A helical protein surface that mixes greasy side chains with polar and charged ones poses a chemical problem: a binder must cover the hydrocarbon without stranding groups that water would otherwise satisfy. Our surface belongs to phosphoglycolate phosphatase from Gammaproteobacteria, and our binder is a nanobody. Every structure and outcome here comes from computation, and none from the bench.

The target: MQSSFSTPIASMLFDLDGTLVDTADDFAKVLDLMTSIAGLPAVPREAIHQTVSSGARALVELAFGIDSNAHDFKALHSTMLSLYGQQVAQTSARLYPAMDRLLSLLEERGIKWGIVTNKPEQYSIPLLRNLGLLERCQTLICPEHVTYTKPHPEPLLLACTQLGCAPEQSVYVGDHPRDITAGRDAGMHTIAAAYGYLPPSPPIAAWEADTIVADVEEIIQWLNSDSPRRHHN

The starting nanobody: QVQLQESGGGLVQAGGSLRLSCAASGITISSAALAWYRQTPGKQRERIAIIYSGGSIEYVDSVKGRFTISRDDAKNTMYLQMNSLIPEDTAVYYCNLMLLRSGLIIEFWGRGTQVTVSS

Predicted complex (target, then binder):
Amino acid sequence: MQSSFSTPIASMLFDLDGTLVDTADDFAKVLDLMTSIAGLPAVPREAIHQTVSSGARALVELAFGIDSNAHDFKALHSTMLSLYGQQVAQTSARLYPAMDRLLSLLEERGIKWGIVTNKPEQYSIPLLRNLGLLERCQTLICPEHVTYTKPHPEPLLLACTQLGCAPEQSVYVGDHPRDITAGRDAGMHTIAAAYGYLPPSPPIAAWEADTIVADVEEIIQWLNSDSPRRHHN
Amino acid sequence: QVQLQESGGGLVQAGGSLRLSCAASGITISSAALAWYRQTPGKQRERIAIIYSGGSIEYVDSVKGRFTISRDDAKNTMYLQMNSLIPEDTAVYYCNLMLLRSGLIIEFWGRGTQVTVSS
């Protein structure tokens, strides 16, 4: 018998953007509006996908060809966030394929699940409400709830406390190196979501996640395996 | 002071044509997105056409093929050519200007011009 955990898995926590929910289309719509009004070229979808996990500041830099020290940066960033808040109220975002089935499987098995995100609460709550996930979600940790965001382990440790679960019996799923760092430093099993919004570097093999999955089906397969493996260094 | 002044509205029989104009003063339209909205009593204002500073154009389905938005940046004026008018086109038509200035969206509205299409 191969051992991955000394006891059964107690919880699974997810990053939001690019892991639980495919949110890129909402960002693309906001950026398309801003660039169209400005008379600039539309941002390629692929570039948006590679940038989403770096946040709204990076998306502004990408769309306008500027850095955060540019004269107009603060105003552009604030404008993007305001338009994003309006867009999220009528979100085009969806759960990734098979994600609803995974969440149902967790609920059936009594495995608690929740969300730990660097996405501000003001955007996370309306998004989750519109997707019907707010009532199902057993914990939601946003930047406002902690002193330090990912890659610091604090938000994951807080989530585990709210669920009443030990980090050592818990899994964190994310699509960015900072997610894997946060999960490892929290003492959790880490799953890297290769299907998400991966940064161009470092390559996902270099993140040192315990498990890499190409889609949500592989998370389901991992949970249904004879003995899910826990890998250490 | 920025002002947008619509003109060219009025009464027209179904099947007829009208050309609306929107003259801007106090602001140059060349870097702006320009739009026409219309409003019927008791309904929300609806954007029916937009022309961006880069020249791309969008229409709602109900006016596509019948209405043509255009801009003349040298005259600081936007137009709406309305052909094959139907009674459902009866509304107050508003000129709208949007630009991204110093990172902010700045928006201006005209006071509107009435278009009435009789059957």

Numbering runs sequentially along each chain, following no antibody scheme. Each candidate carries swaps in the parent, the best nanobody so far, and is compared with it.

At the start, the binder's CDR2 loop rests Tyr52 on target Ser36. In CDR3, Leu100 meets target Ile37, Ala38 and Phe64, and Leu104 meets target Ala75. Target Thr79 touches binder Ile105 and hydrogen-bonds to the backbone of binder Gly103.

Q: Suppose we might order Ser102Trp with Gly103Tyr, both in CDR3. Does it bind better or worse than the parent?

A: Far worse, by prediction. Ser102 only grazes target Asp72 and Ala75, while Gly103 bonds to target Thr79. With both turned aromatic, no reliable binding pose emerges. Crowding is plausible, but we cannot divide the blame.

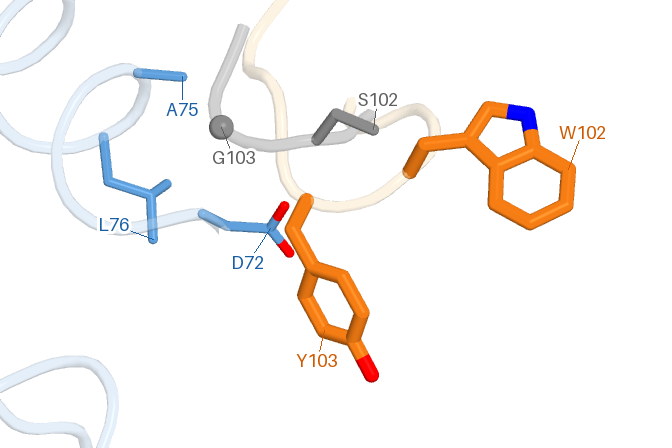
Gly103Tyr and Ser102Trp, with old side chains gray and new ones orange, beside target Asp72, Ala75 and Leu76 in blue. Only one of the repeated predictions is pictured each time, with dashes for its possible hydrogen bonds; the text goes by what most predictions agree on, which may be fewer bonds.

Q: Is this a worse binder after Ser102Gly and Ile105Leu in CDR3?

A: No, it is predicted to bind better. Position 102 still just brushes the target. Where Ile105 leans on target Thr79, Leu105 bonds to it through the backbone and reaches target Leu83. Moving the side chain's branch outward may let the loop settle, though glycine's flexibility could also contribute. Framework Glu46 and Arg47 gain contact with target Gln90, while binder Glu58 comes near the like-charged target Asp32. Both swaps carry forward.

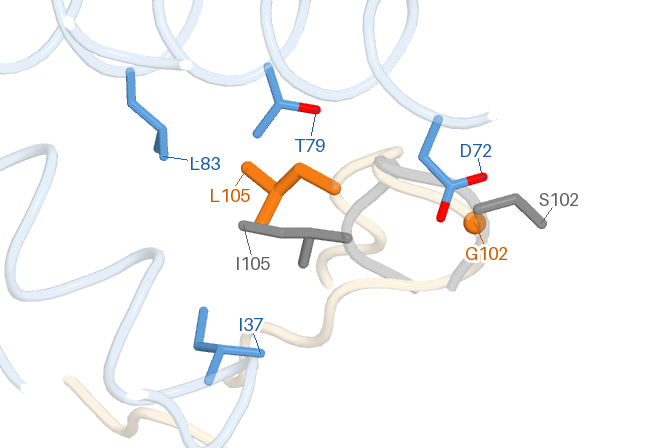
Ile105Leu and Ser102Gly with target Ile37, Asp72, Thr79 and Leu83.

Q: Does Leu100Thr with Leu105Gln show enhanced affinity?

A: No, predicted affinity is greatly diminished. The parent's leucines cover target Met34, Ile37 and Leu83, and this candidate cannot be placed with confidence. Polar replacements probably suit those greasy partners poorly.

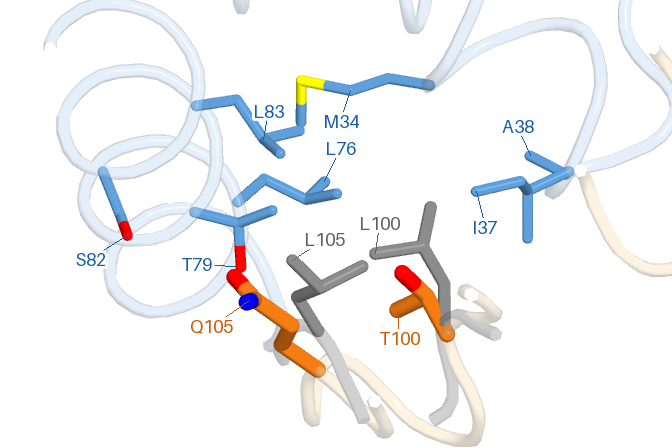
Leu100Thr and Leu105Gln, laid onto the parent's pose, with target Met34, Ile37, Thr79 and Leu83.

Q: With Tyr52Trp and Leu105His, does the binder hold on any differently?

A: Yes, its modelled hold is far weaker. Tyr52 lies against target Leu33 and Ser36, and Leu105 against target Leu83, but the candidate finds no dependable pose. The larger ring at 52, the more polar one at 105, or both could be responsible.

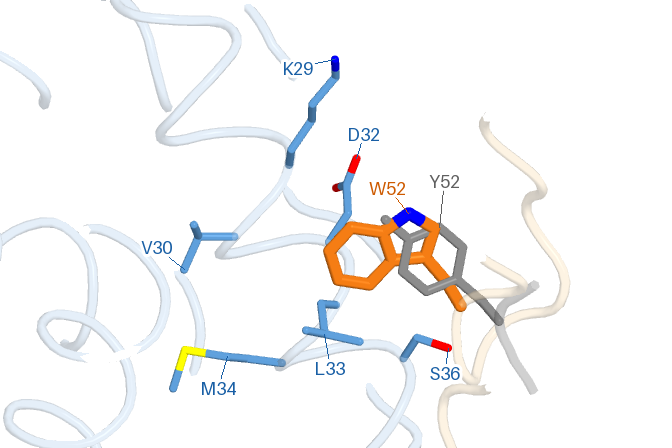
Tyr52Trp, laid onto the parent's pose, with target Asp32, Leu33 and Ser36.

Q: What is Ala33His, in CDR1, likely to do to binding?

A: Diminish it sharply, the prediction says. Alanine's methyl group touches target Ile37, and histidine alone is enough to leave the complex uncertain. The space seems too tight or too greasy for a polar ring.

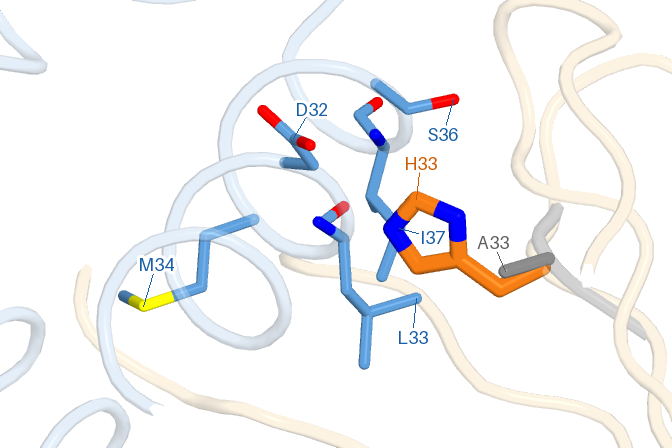
Ala33His, laid onto the parent's pose, with target Leu33, Ser36 and Ile37.

Q: Is Ile50Val in CDR2 with Leu99Ala in CDR3 an improvement or a regression?

A: A predicted regression. Ile50 brushes target Leu33, whereas valine keeps no steady contact. Position 99 grazes target Ile37 either way. Such faint contacts do little to explain the loss.

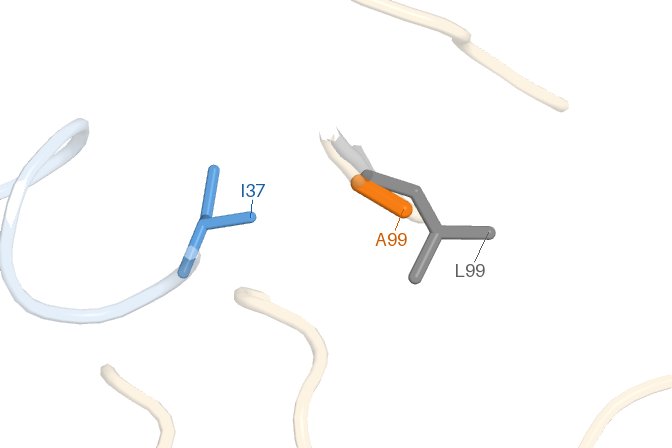
Leu99Ala with target Ile37.

Q: If we order Leu99Ala with Gly103Ile, should we expect better or worse binding?

A: We should expect much worse. The parent's light touch on target Ile37 and backbone bond to target Thr79 give way to an unresolved pose. A branched residue may distort the loop at 103, though Leu99Ala could share the blame.

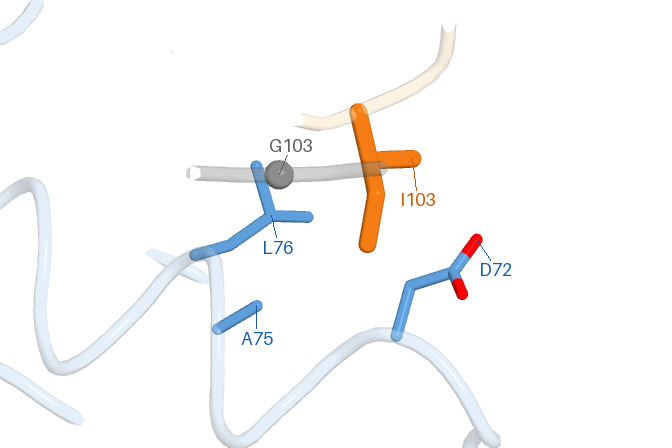
Gly103Ile with target Asp72, Ala75 and Leu76.

Q: Do Met98Val and Leu100Met, in CDR3, make a worse binder?

A: Yes, far worse as computed. Position 98 trades target Leu33 for Ile37. Met100 keeps leucine's partners, target Met34 and Ile37, and adds Ala38, Phe64 and Leu76. Yet binder Leu105 loses its backbone bond to target Thr79, so the wider contact may come at the cost of the loop's seating.

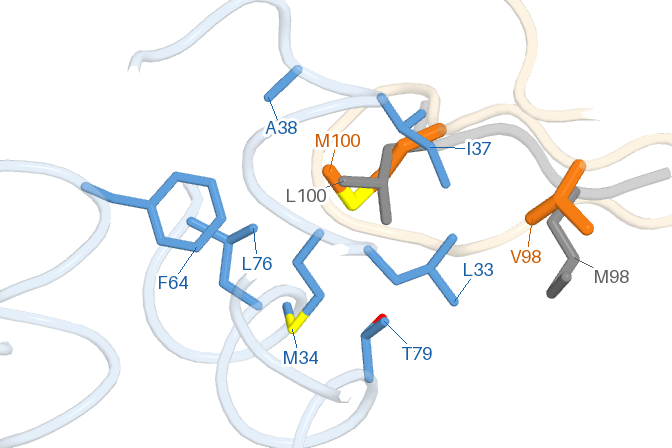
Leu100Met and Met98Val with target Leu33, Ile37, Phe64 and Thr79.

Q: Does Gly103Ser by itself enhance affinity?

A: No, computed affinity falls steeply. Where glycine bonds to target Thr79, even little serine leaves no trustworthy pose. This suggests that the loop needs the close approach or unusual backbone angles that glycine allows.

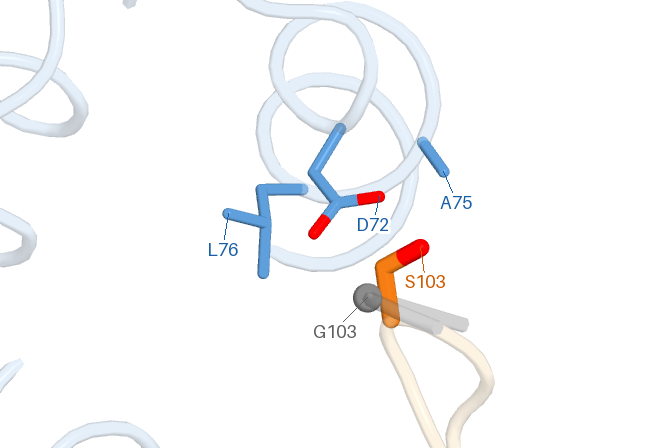
Gly103Ser with target Asp72, Ala75 and Leu76.

Q: Does Glu58Asp, in CDR2, change the binder's hold?

A: Yes, it is predicted to hold on better. Glutamate lies against target Lys29 but puts its negative charge near target Asp32. Aspartate, one carbon shorter, forms a salt bridge with that lysine and avoids the like-charge encounter. This apparently outweighs binder Ala33 losing its packing against target Ile37. The swap joins the parent.

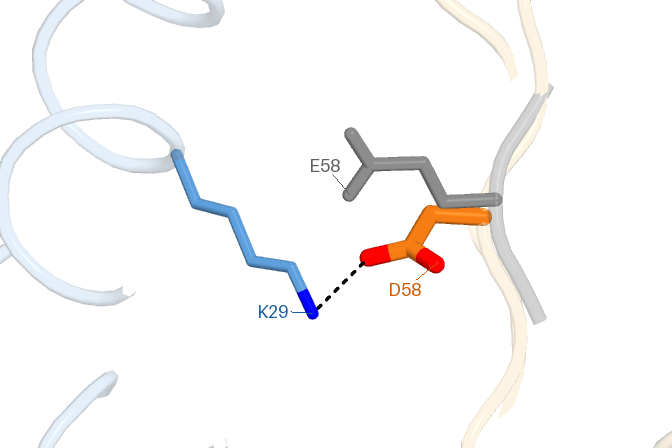
Glu58Asp with target Lys29.

Q: What are Tyr52Leu and Ser53Thr, in CDR2, likely to do?

A: Enhance binding, by prediction. Leu52 keeps tyrosine's contacts with target Leu33 and Ser36 and adds Asp32. Thr53 preserves serine's hydrogen bonds to target Ser36 and, with its extra methyl group, also meets target Ile37. Binder Leu100 gives up target Met34. Either swap could drive the gain, and both carry forward.

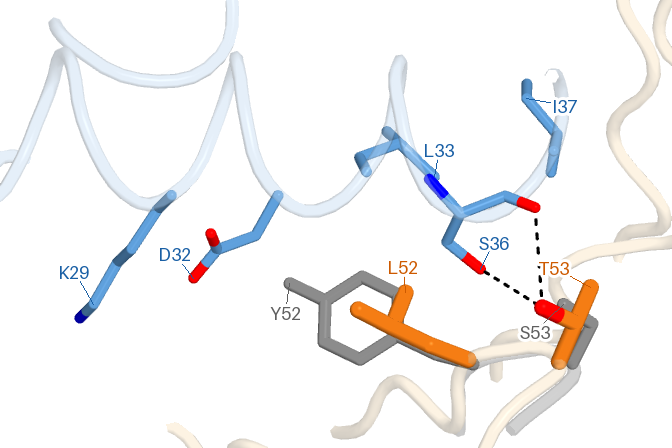
Tyr52Leu and Ser53Thr with target Asp32, Leu33, Ser36 and Ile37.

Q: Is Ala33Asn with Leu100Lys a step forward or back?

A: A long step back in predicted binding. Ala33 now only skims target Leu33 and Ile37, while Leu100 nestles against target Ile37, Ala38 and Phe64. The candidate has no convincing pose. Burying lysine's charge there is probably costly, though asparagine may also hurt.

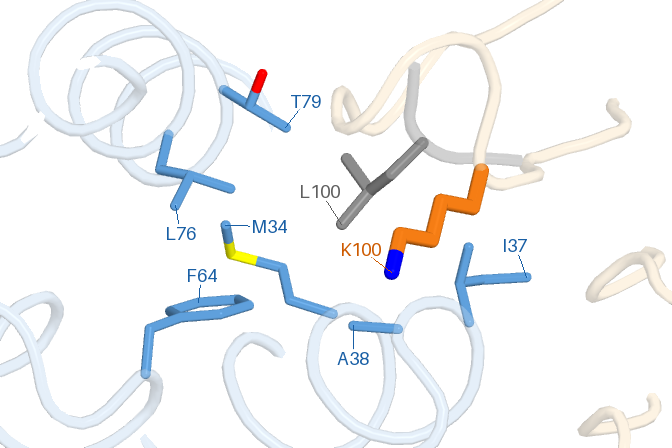
Leu100Lys with target Ile37, Ala38 and Phe64.

Q: Consider ordering Ser31Tyr, in CDR1, with Gly103Leu. Does binding rise or drop?

A: It drops in the prediction. Position 31 hardly reaches target Ile37 with either residue. Leu103 gains contact with target Asp72 and Leu76, but the backbone bonds from binder 103 and 105 to target Thr79 disappear, and binder Leu100 leaves target Phe64. The new packing seems a poor exchange.

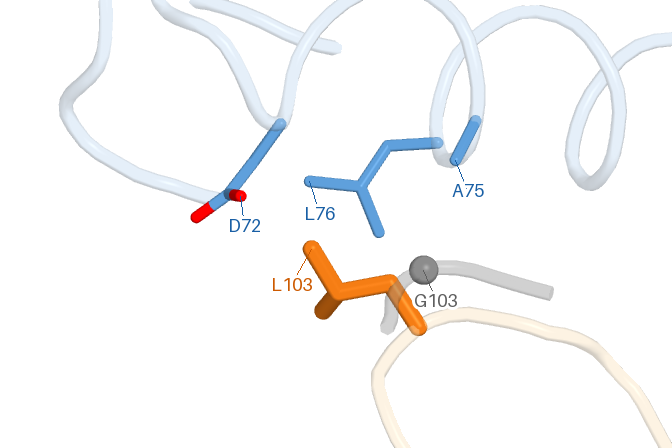
Gly103Leu with target Asp72, Ala75 and Leu76.

Q: Is the binder worse after Leu52Asn and Gly103Thr?

A: Yes, modelled binding is far worse. Of leucine's partners, Asn52 keeps only target Ser36, and neighbouring Thr53 loses some of its bonds to that serine. Thr103 exchanges the bond to target Thr79 for contact with Asp72 and Leu76, and binder Leu100 again leaves target Phe64. New contacts elsewhere, including a hydrogen bond from framework Tyr37 to target Gln86, do not compensate.

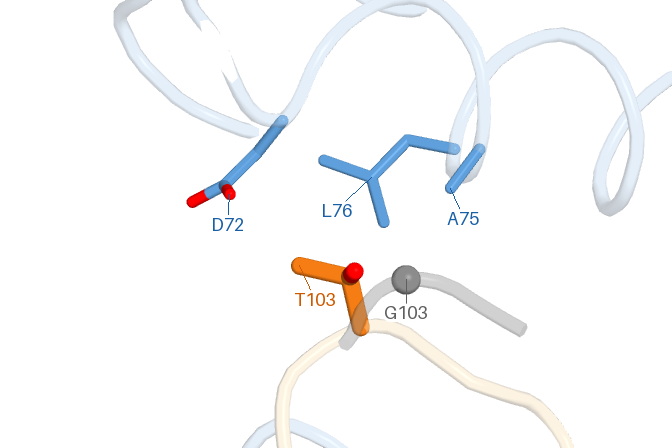
Gly103Thr with target Asp72, Ala75 and Leu76.

Q: Does Thr53Leu with Gly103Leu raise affinity over the parent?

A: No, predicted affinity is much lower. Leu53 keeps its backbone bond to target Ser36 but has no hydroxyl for the other bonds. Leu103 again meets target Asp72 and Leu76, while CDR3 loses its bonds to target Thr79 and its packing against Phe64 and Ala75. Both loops appear to sacrifice useful polar anchors.

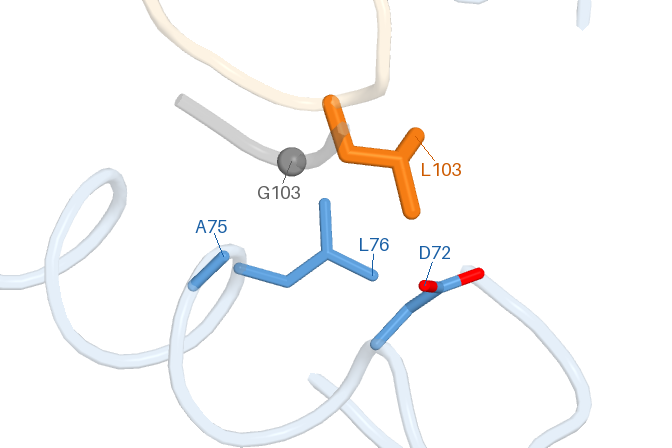
Gly103Leu beside target Asp72, Ala75 and Leu76.

Q: If we swap in Leu104Asp, in CDR3, is the hold any different?

A: Not really; it is computed to be about the same. Leucine rests on target Ala75, whereas aspartate only grazes target Ala75 and Thr79. That packing seems dispensable, perhaps because this position is partly exposed to water. The parent keeps leucine.

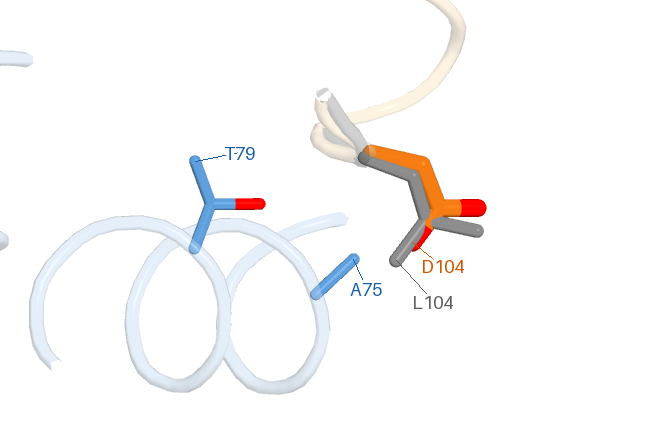
Leu104Asp with target Ala75 and Thr79.

Q: What should Leu52Ser with Met98Val do to binding?

A: It is expected to diminish it greatly. Ser52 hydrogen-bonds to target Ser36 but gives up leucine's packing, and position 98 shifts from target Leu33 to Ile37. Binder Thr53 loses target Ile37, while binder Leu100 regains target Met34. Both swaps withdraw from target Leu33, a plausible cause.

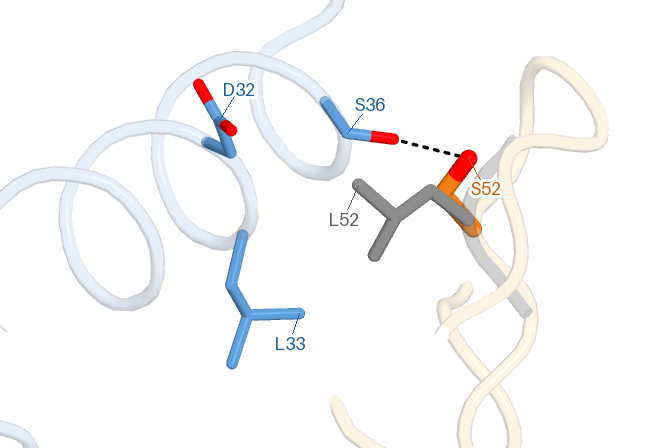
Leu52Ser with target Asp32, Leu33 and Ser36.

The best design overall carries Tyr52Leu, Ser53Thr, Glu58Asp, Ser102Gly and Ile105Leu. It has a confidently modelled interface and is predicted to bind far better than the start.

Its sequence: QVQLQESGGGLVQAGGSLRLSCAASGITISSAALAWYRQTPGKQRERIAIILTGGSIDYVDSVKGRFTISRDDAKNTMYLQMNSLIPEDTAVYYCNLMLLRGGLLIEFWGRGTQVTVSS

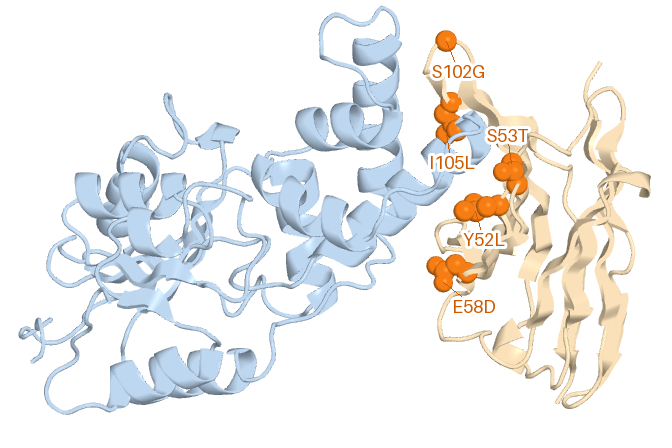
The final complex, with the target pale blue, the binder pale orange and side chains that differ from the start as orange spheres.

So what does this target want? The predictions favor medium-sized nonpolar side chains over its greasy helices: binder Ile50, Leu52 and Met98 on target Leu33, binder Leu100 on target Ile37, Ala38 and Phe64, and binder Leu105 on target Leu83. They also favor well-placed polar anchors: a small hydroxyl-bearing residue at binder 53 for target Ser36, a short acid at 58 for target Lys29, and backbone bonds from 103 and 105 to target Thr79 and from 47 to target Gln90.

Binder position 104 tolerates aspartate, but every candidate that replaces Gly103 or enlarges Ala33 fares worse. So does every candidate with a polar residue in place of Leu52, Leu100 or Leu105, although those swaps always come paired with another. The predictions argue against all these changes, and against extra packing that costs the backbone bonds to target Thr79.